Scientist: The target is a cyclic nucleotide-binding domain-containing protein from Nitrososphaerota.

Target sequence: MGEIGEVMHLARSGRLIVKLSSEARPGEILVDASGKRVGKIAELIGPVKAPYASVIPMTDRTAKLVGAKVFSAGMAKPARRQRR

Starting nanobody, numbered sequentially along the chain: QVQLQESGGGLVQAGGSLRLSCAASGQGFSSLNSGWFRQAPGKEREFVALIVVSIGFAYYADSVQGRFTISRDNAETTVYLQMNSLKPEDTAVYYCAANEGAYFRSDRDFLYWGQGTQVTVSS

The two are predicted to dock like this:
């Protein structure tokens, strides 16, 4: 499980701002250290050498995430199942 | 077409403050990300600050973090750079720039540029 970065703060729009420590792309699903979903990367921000990600939250407890390390869950999958 | 014009440069003592303005004209500026670059004599132009319009996020170069503040007026036709605790190393021509994207490799990724305003910080 590869560390992607650290949640720096919650933007006014409701987006989580993550300082990236490794390569990431829009659409990537992020989880916390316990594997709980954090959100989905919407866009990359800043210079290529020191980027941030704007993350659409997948949790209501976004304030508790400030300072948390985040990890890649790989390709996105639906939060709700509905498969038979 | 967007046109950018900087103002507010000048001579200031170390430790002082200065506020730069960038007036935008033309269609479409309200949807662009905008920011500031600077170029000292004999050096390459370097990034200073960017404001990402879609989320209201401001990003700064490490060398100015905590000292400079980028902002944008409610009409989104003027971008400001408030520069506090100025150092001689901040001496440069400051350029306003704008682009559709917020993810960039260098100044070459920015589409719109002003002509620059000189800031000189004396010791």
């Amino acid at each position: 499980m590869g560390e992607i970065g650290e949640v720096m703060h919650l933007a006014r729009s409701g987006r989580l701002i993550v300082k990236l420590s490794s390569e990431a792309r829009p659409g990537e699903i992020l989880v916390d250290a316990s594997g709980k979903r954090v959100g989905k990367i919407a866009e990359l921000i800043g210079p290529v050498k020191a980027p941030y990600a704007s993350v659409i939250p997948m949790t209501d407890r976004t304030a508790k995430l400030v300072g948390a390390k985040v990890f890649s869950a790989g390709m996105a999958k639906p939060a709700r199942r509905q498969r038979r | 077409q967007v046109q950018l014009q900087e103002s507010g440069g000048g001579l200031v003592q170390a430790g002082g403050s200065l506020r730069l303005s960038c007036a935008a004209s033309g269609q479409g500026f309200s949807s662009l990300n905008s920011g500031w670059f600077r170029q000292a004599p004999g050096k390459e132009r370097e990034f200073v600050a960017l404001i990402v319009v879609s989320i209201g996020f401001a990003y700064y170069a490490d060398s100015v973090q905590g000292r400079f503040t980028i902002s944008r007026d409610n009409a989104e036709t003027t971008v400001y750079l408030q520069m506090n605790s100025l150092k001689p190393e901040d001496t440069a021509v400051y350029y306003c720039a704008a682009n559709e994207g917020a993810y960039f490799r260098s100044d070459r990724d920015f589409l719109y540029w002003g002509q620059g305003t000189q800031v000189t910080v004396s010791s």

Colleague: None of these binders has been made or tested; all structures and binding effects are predictions.

Scientist: The first mutant combines Tyr59His in CDR2 and Phe104Leu in CDR3. Tyr59 touches the target's Gly46, Pro47 and Tyr52 and hydrogen-bonds to its Ala50 backbone. Phe104 lies against target Gly46 and Pro47, with backbone hydrogen bonds to Gly46 and Val48. Is affinity likely to rise or fall?

Colleague: Likely to fall, and no reliable pose emerges. Both substitutions shrink rings beside Pro47, but their effects can't be separated.

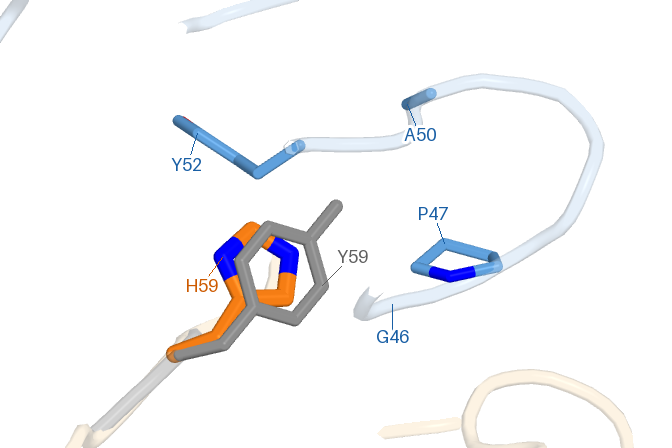
Tyr59His overlaid on the parent pose near target Gly46, Pro47, Ala50 and Tyr52, with the old side chain gray, the new orange and the target blue. Dashes in these pictures mark polar contacts in a single prediction; the text counts only contacts that most of the models share.

Scientist: Next come Ala58Pro in CDR2 and Leu111Asp in CDR3, where neither original residue steadily touches the target. Does binding go down?

Colleague: No, it is predicted to stay level. The new residues also stay clear, which probably explains the tolerance, though binder Val52 now meets target Ile45. Neither substitution is kept.

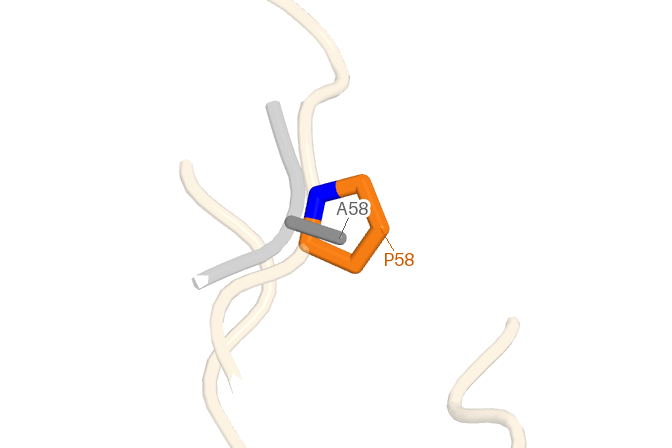
Ala58Pro, with no target residue close enough to show.

Scientist: In CDR2, Ile55 grazes a target patch including Ser13, Arg15 and Ile17, while Phe57 rests against His9, Ile17 and Ile45. What do Ile55Leu and Phe57Lys together do to affinity?

Colleague: They reduce predicted affinity, leaving the binding mode uncertain. A charge beside the target's isoleucines may be costly, but neither substitution is isolated.

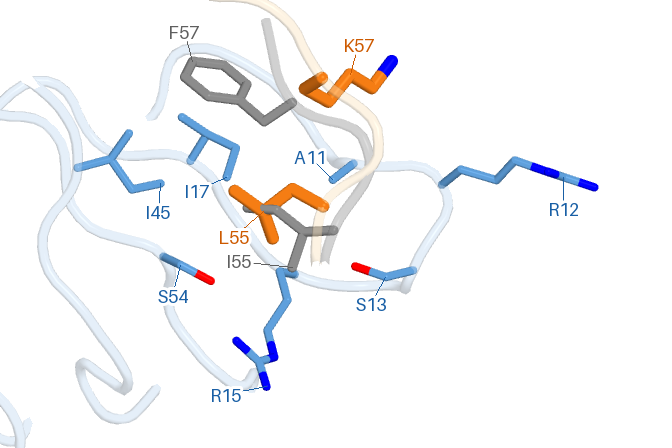
Ile55Leu and Phe57Lys near target Ala11, Ser13, Arg15, Ile17 and Ile45.

Scientist: Assess Ile55Met alone, at that same lightly touching position. Gain or loss?

Colleague: Likely neither; affinity probably holds. The flexible methionine settles against the target's Glu43, Ile45 and Ser54 without evident benefit, so Ile55 stays.

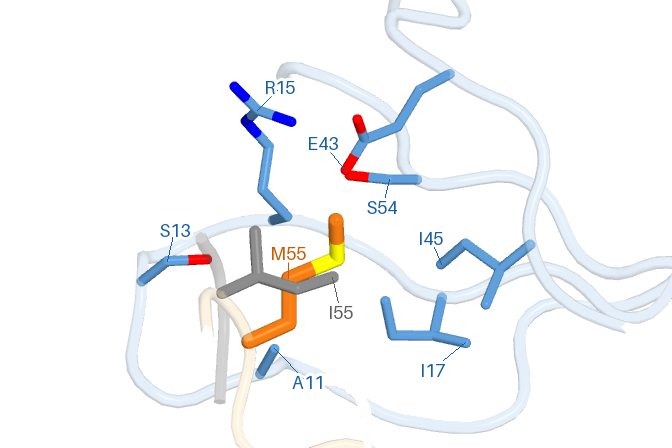
Ile55Met beside target Glu43, Ile45 and Ser54.

Scientist: Phe104Val replaces the ring lying against target Gly46 and Pro47. Does binding weaken?

Colleague: Yes, the prediction is weaker, with no dependable pose. A short, branched valine probably can't cover the flat surface that glycine and proline offer.

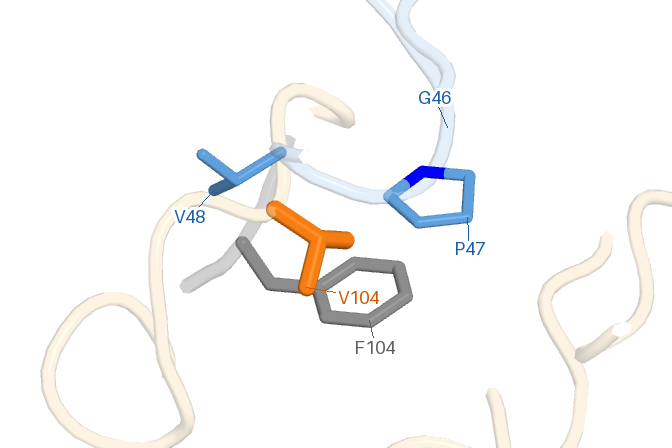
Phe104Val near target Gly46, Pro47 and Val48.

Scientist: And what does Phe104Trp do to affinity at that spot?

Colleague: It raises predicted affinity. Tryptophan preserves the backbone bonds to target Gly46 and Val48 and still covers Gly46 and Pro47, perhaps more fully with its broader ring. This becomes the parent sequence.

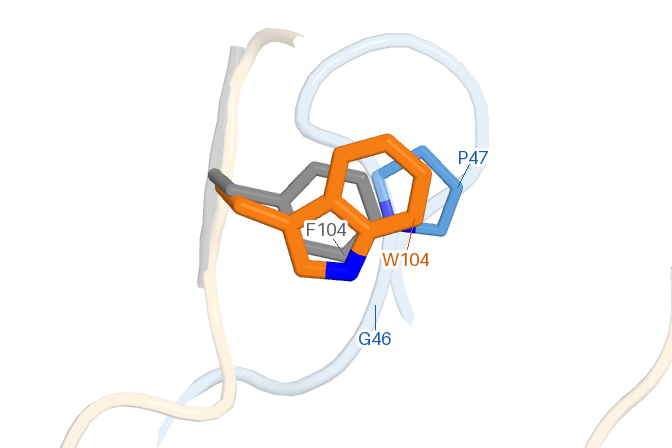
Phe104Trp against target Gly46 and Pro47.

Scientist: Now Phe57Gly with Tyr59Val. In this parent, Phe57 touches the target's His9, Ile17, Ile45 and Tyr52, and Tyr59 touches its Ile45, Gly46, Pro47 and Tyr52. Is a gain or a loss likely?

Colleague: A large gain is likely. Gly57 only brushes target Ala11, while Val59 sits against Ile45 and Tyr52. Binder Ile55 trades packing against target Ser13 for hydrogen bonds from its backbone, and framework Phe47 reaches target Pro47. Removing bulk may let CDR2 settle closer, though the credit belongs to the pair. Both enter the parent sequence.

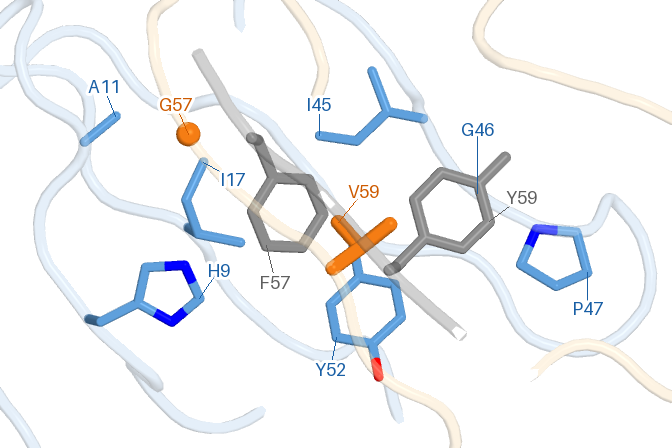
Phe57Gly and Tyr59Val near target His9, Ala11, Ile17, Ile45, Pro47 and Tyr52.

Scientist: Tyr103 in CDR3 lies across the target's Leu44, Ile45 and Val48. Does binding drop with Tyr103Glu?

Colleague: Yes, sharply, in the prediction. Glutamate still reaches Leu44 and Ile45 but loses Val48. A carboxylate is probably a poor partner for this hydrophobic patch.

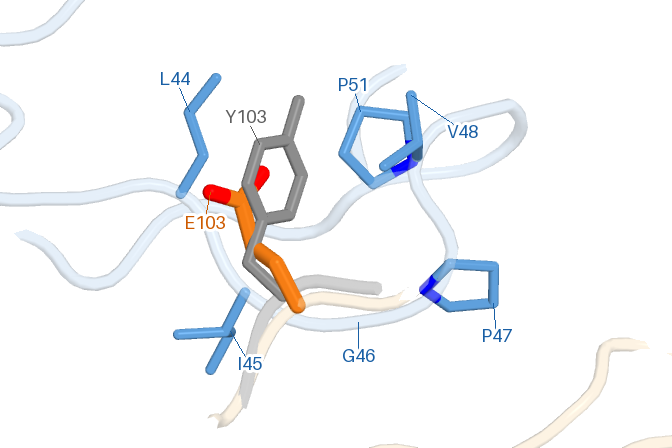
Tyr103Glu beside target Leu44, Ile45 and Val48.

Scientist: What does Tyr103Asp do to affinity on the same patch?

Colleague: It greatly reduces computed affinity, and the nanobody finds no convincing placement. Aspartate brings the same charge with less reach, presumably covering even less nonpolar surface.

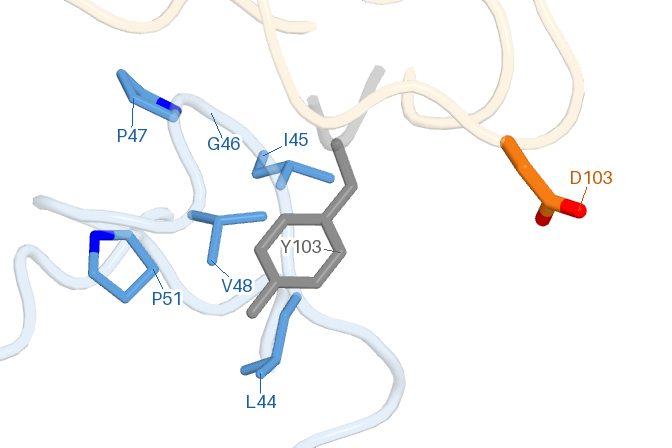
Tyr103Asp overlaid on the parent pose near target Leu44, Ile45 and Val48.

Scientist: Binder Gly57 just skims target Ala11. Is Gly57Asp likely to gain or lose affinity?

Colleague: Likely to lose it. Aspartate presses against Ala11, and binder Val52 and Ile55 pick up hydrophobic contacts. However, the backbone bond from binder Gly56 to target Arg12 disappears, as do framework contacts from Tyr60 to target His9 and Gln65 to target Met8. The added side chain seems to shift the loop.

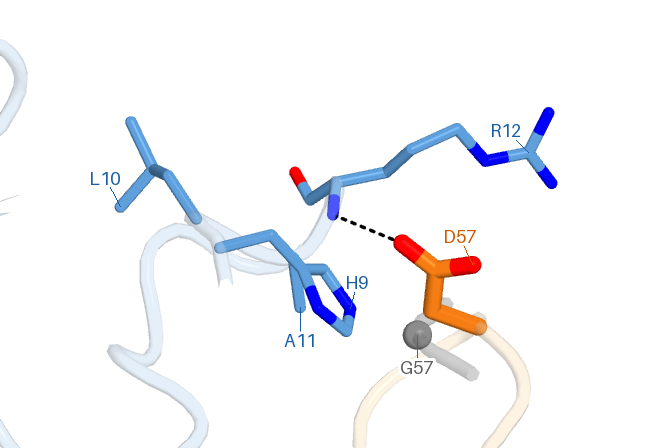
Gly57Asp near target His9, Leu10, Ala11 and Arg12.

Scientist: Binder Val59 nestles against target Ile45 and Tyr52. Does Val59Asp lower binding?

Colleague: Yes, a steep fall is predicted, with no trustworthy pose. Burying a charge against those side chains would probably cost the aspartate its water without compensation.

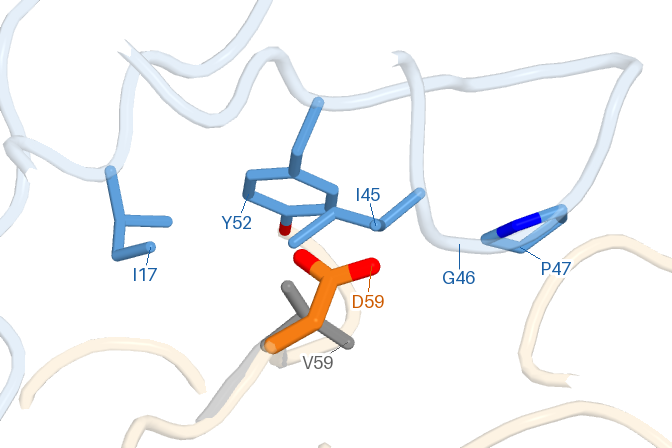
Val59Asp overlaid on the parent pose near target Ile17, Ile45 and Tyr52.

Scientist: Back to the glycine beside target Ala11. How does Gly57Leu affect affinity?

Colleague: It cuts predicted affinity heavily. Leucine reaches target Ile17 and Ile45, but binder Ile55 and Gly56 lose their hydrogen bonds to target Ser13 and Arg12. Since aspartate also disrupts this loop, the position seems to need glycine's small size or flexibility more than extra packing.

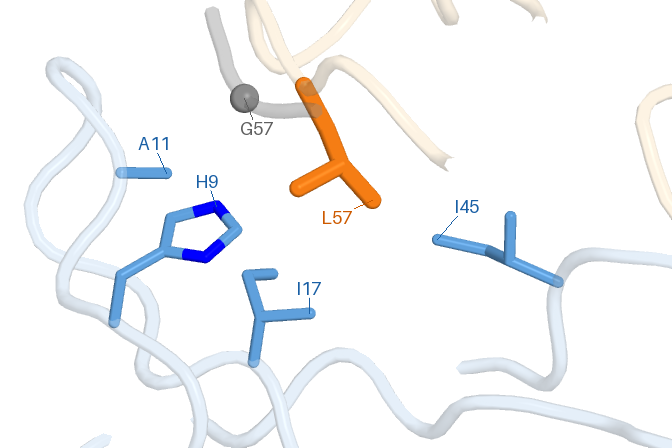
Gly57Leu near target His9, Ala11, Ile17 and Ile45.

Scientist: Trp104 covers target Gly46 and Pro47 and pairs with the Gly46 and Val48 backbone. Assess Trp104Leu.

Colleague: Likely to lose affinity. The backbone bonds survive, but the side-chain packing goes, suggesting that the ring itself matters. Elsewhere, binder Val52 gains target Ile45 and binder Tyr60 leaves target His9.

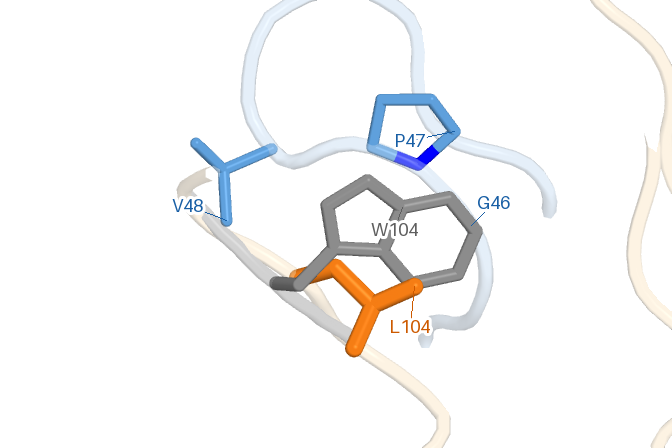
Trp104Leu near target Gly46, Pro47 and Val48.

Scientist: Tyr103Phe removes the hydroxyl from the ring over target Leu44, Ile45 and Val48. Does binding go down?

Colleague: No, it is expected to stay about level. Phenylalanine retains those partners and adds Pro47 and Pro51, while binder Tyr60 loses target His9. The hydroxyl looks dispensable, but the parent sequence keeps tyrosine.

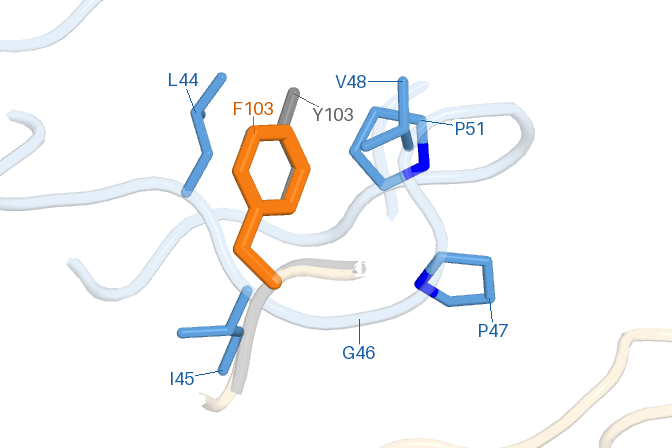
Tyr103Phe among target Leu44, Ile45, Pro47, Val48 and Pro51.

Scientist: Gly56 in CDR2 bonds backbone to backbone with target Arg12, and Tyr103 covers that hydrophobic patch. What does Gly56Ala with Tyr103Ile do to affinity?

Colleague: It reduces modelled affinity substantially. Ala56 keeps the bond, and Ile103 touches target Leu44 and Val48 but misses Ile45. Isoleucine may be a poor stand-in for a flat ring, though the alanine could also contribute.

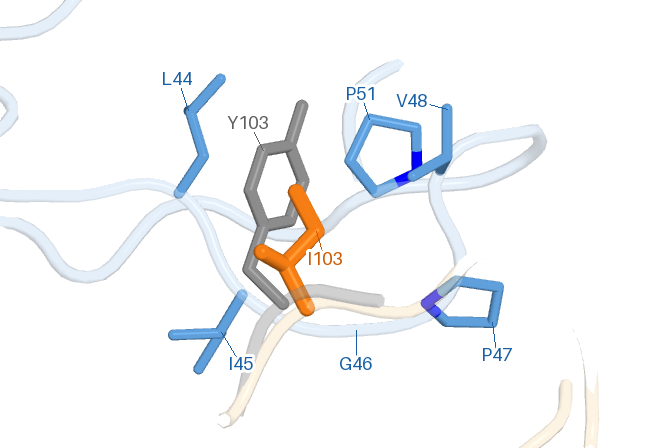
Tyr103Ile near target Leu44, Ile45 and Val48.

Scientist: At the same two positions, is Gly56Arg with Tyr103Ser likely to gain or lose?

Colleague: Likely to lose a great deal. Arg56 keeps the backbone bond, adds another hydrogen bond to target Arg12 and leans on Arg12 and Ser13. Ser103 bonds to the target's Gly46 backbone but gives up the hydrophobic packing. That loss plausibly outweighs the new bonds, although the pairing leaves the cause open.

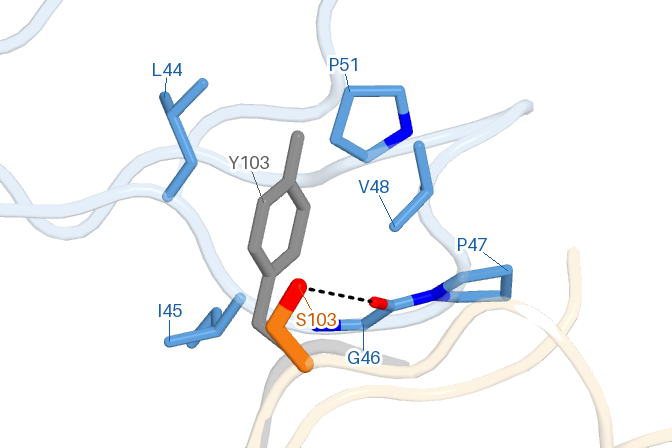
Tyr103Ser near target Leu44, Ile45, Gly46 and Val48.

Scientist: Ile55 bonds through its backbone to target Ser13 and touches Arg15, while Val59 meets target Ile45 and Tyr52. Does binding fall with Ile55Val and Val59Tyr?

Colleague: Yes, it is predicted to fall a long way. Val55 keeps Arg15 but loses the bond to the Ser13 backbone. Tyr59 touches target Ile17 and Ile45 but not Tyr52, and framework Phe47 leaves target Pro47. The restored bulk may unseat CDR2, but either substitution could be responsible.

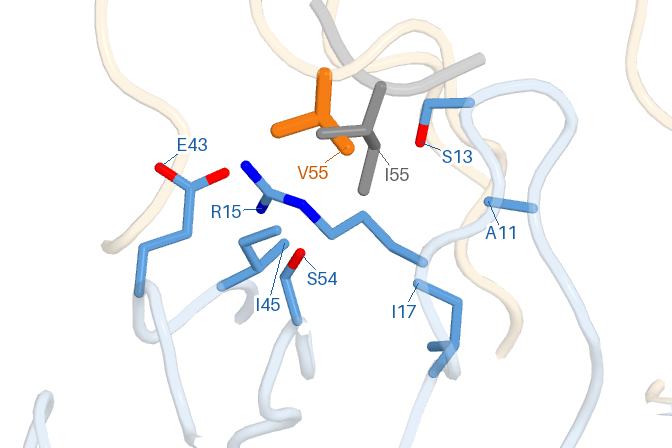
Ile55Val near target Ser13, Arg15 and Ile17.

Scientist: What does Trp104Phe do to affinity, restoring the original ring over target Gly46 and Pro47?

Colleague: It raises predicted affinity. Phenylalanine has the same packing partners and backbone bonds, while binder Val52 gains target Ile45 and binder Tyr60 loses target His9. Those contacts don't explain the reversal, but the preferred ring may depend on CDR2, which now differs. Phe104 joins the parent sequence.

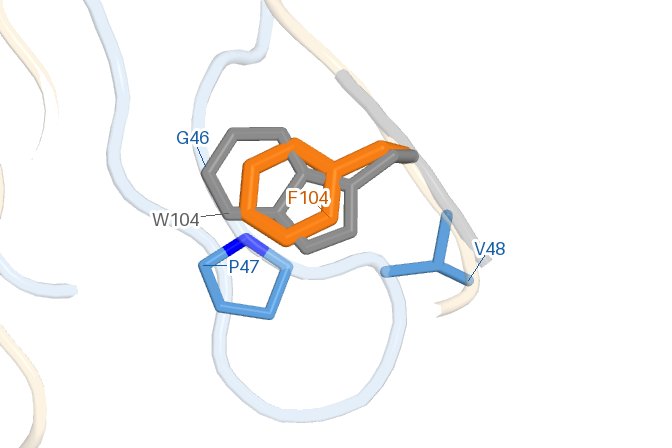
Trp104Phe near target Gly46, Pro47 and Val48.

Scientist: Phe104Tyr adds a hydroxyl to that ring over Gly46 and Pro47. Gain or loss?

Colleague: A large loss is likely. The local contacts persist, and only a framework hydrogen bond from Gln65 to target Tyr52 disappears. The hydroxyl may be awkward to accommodate, but the contacts hardly account for so large a change.

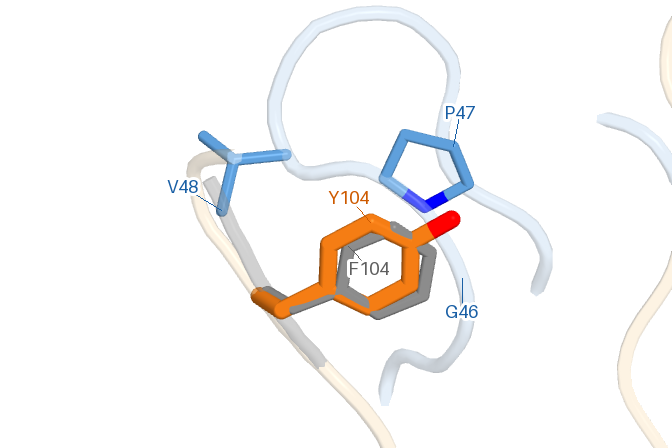
Phe104Tyr near target Gly46, Pro47 and Val48.

Scientist: Which design comes out best overall?

Colleague: The one carrying just Phe57Gly and Tyr59Val. It is predicted to bind far better than the start, with a confidently modelled interface.

Final sequence: QVQLQESGGGLVQAGGSLRLSCAASGQGFSSLNSGWFRQAPGKEREFVALIVVSIGGAVYADSVQGRFTISRDNAETTVYLQMNSLKPEDTAVYYCAANEGAYFRSDRDFLYWGQGTQVTVSS

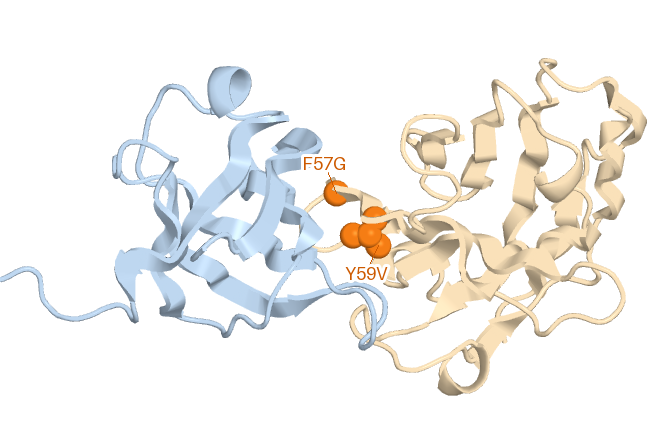
The final complex, with the target pale blue, the binder pale orange and the changed side chains as orange spheres.

Scientist: So what does this target want from a binder?

Colleague: The predictions favor a CDR3 that pairs with the target's backbone at Gly46 and Val48, through binder Ala102 and Phe104. They favor tyrosine or phenylalanine at binder position 103, covering target Leu44, Ile45 and Val48, and an aromatic ring without a hydroxyl at 104, preferably phenylalanine in the final setting.

In CDR2, they favor glycine at 57 and a compact hydrophobic valine at 59, against target Ile45 and Tyr52. That combination appears to let the backbone of binder Ile55 and Gly56 bond to target Ser13 and Arg12. The modelled framework helps too, with Phe47 against target Pro47, Asp62 in a salt bridge with target Lys19, and Tyr60 and Gln65 bonding to target Tyr52.

They disfavor acidic residues at binder positions 59 and 103, aliphatic residues or tyrosine at 104, and added bulk at 57, where new packing comes at the expense of backbone hydrogen bonds.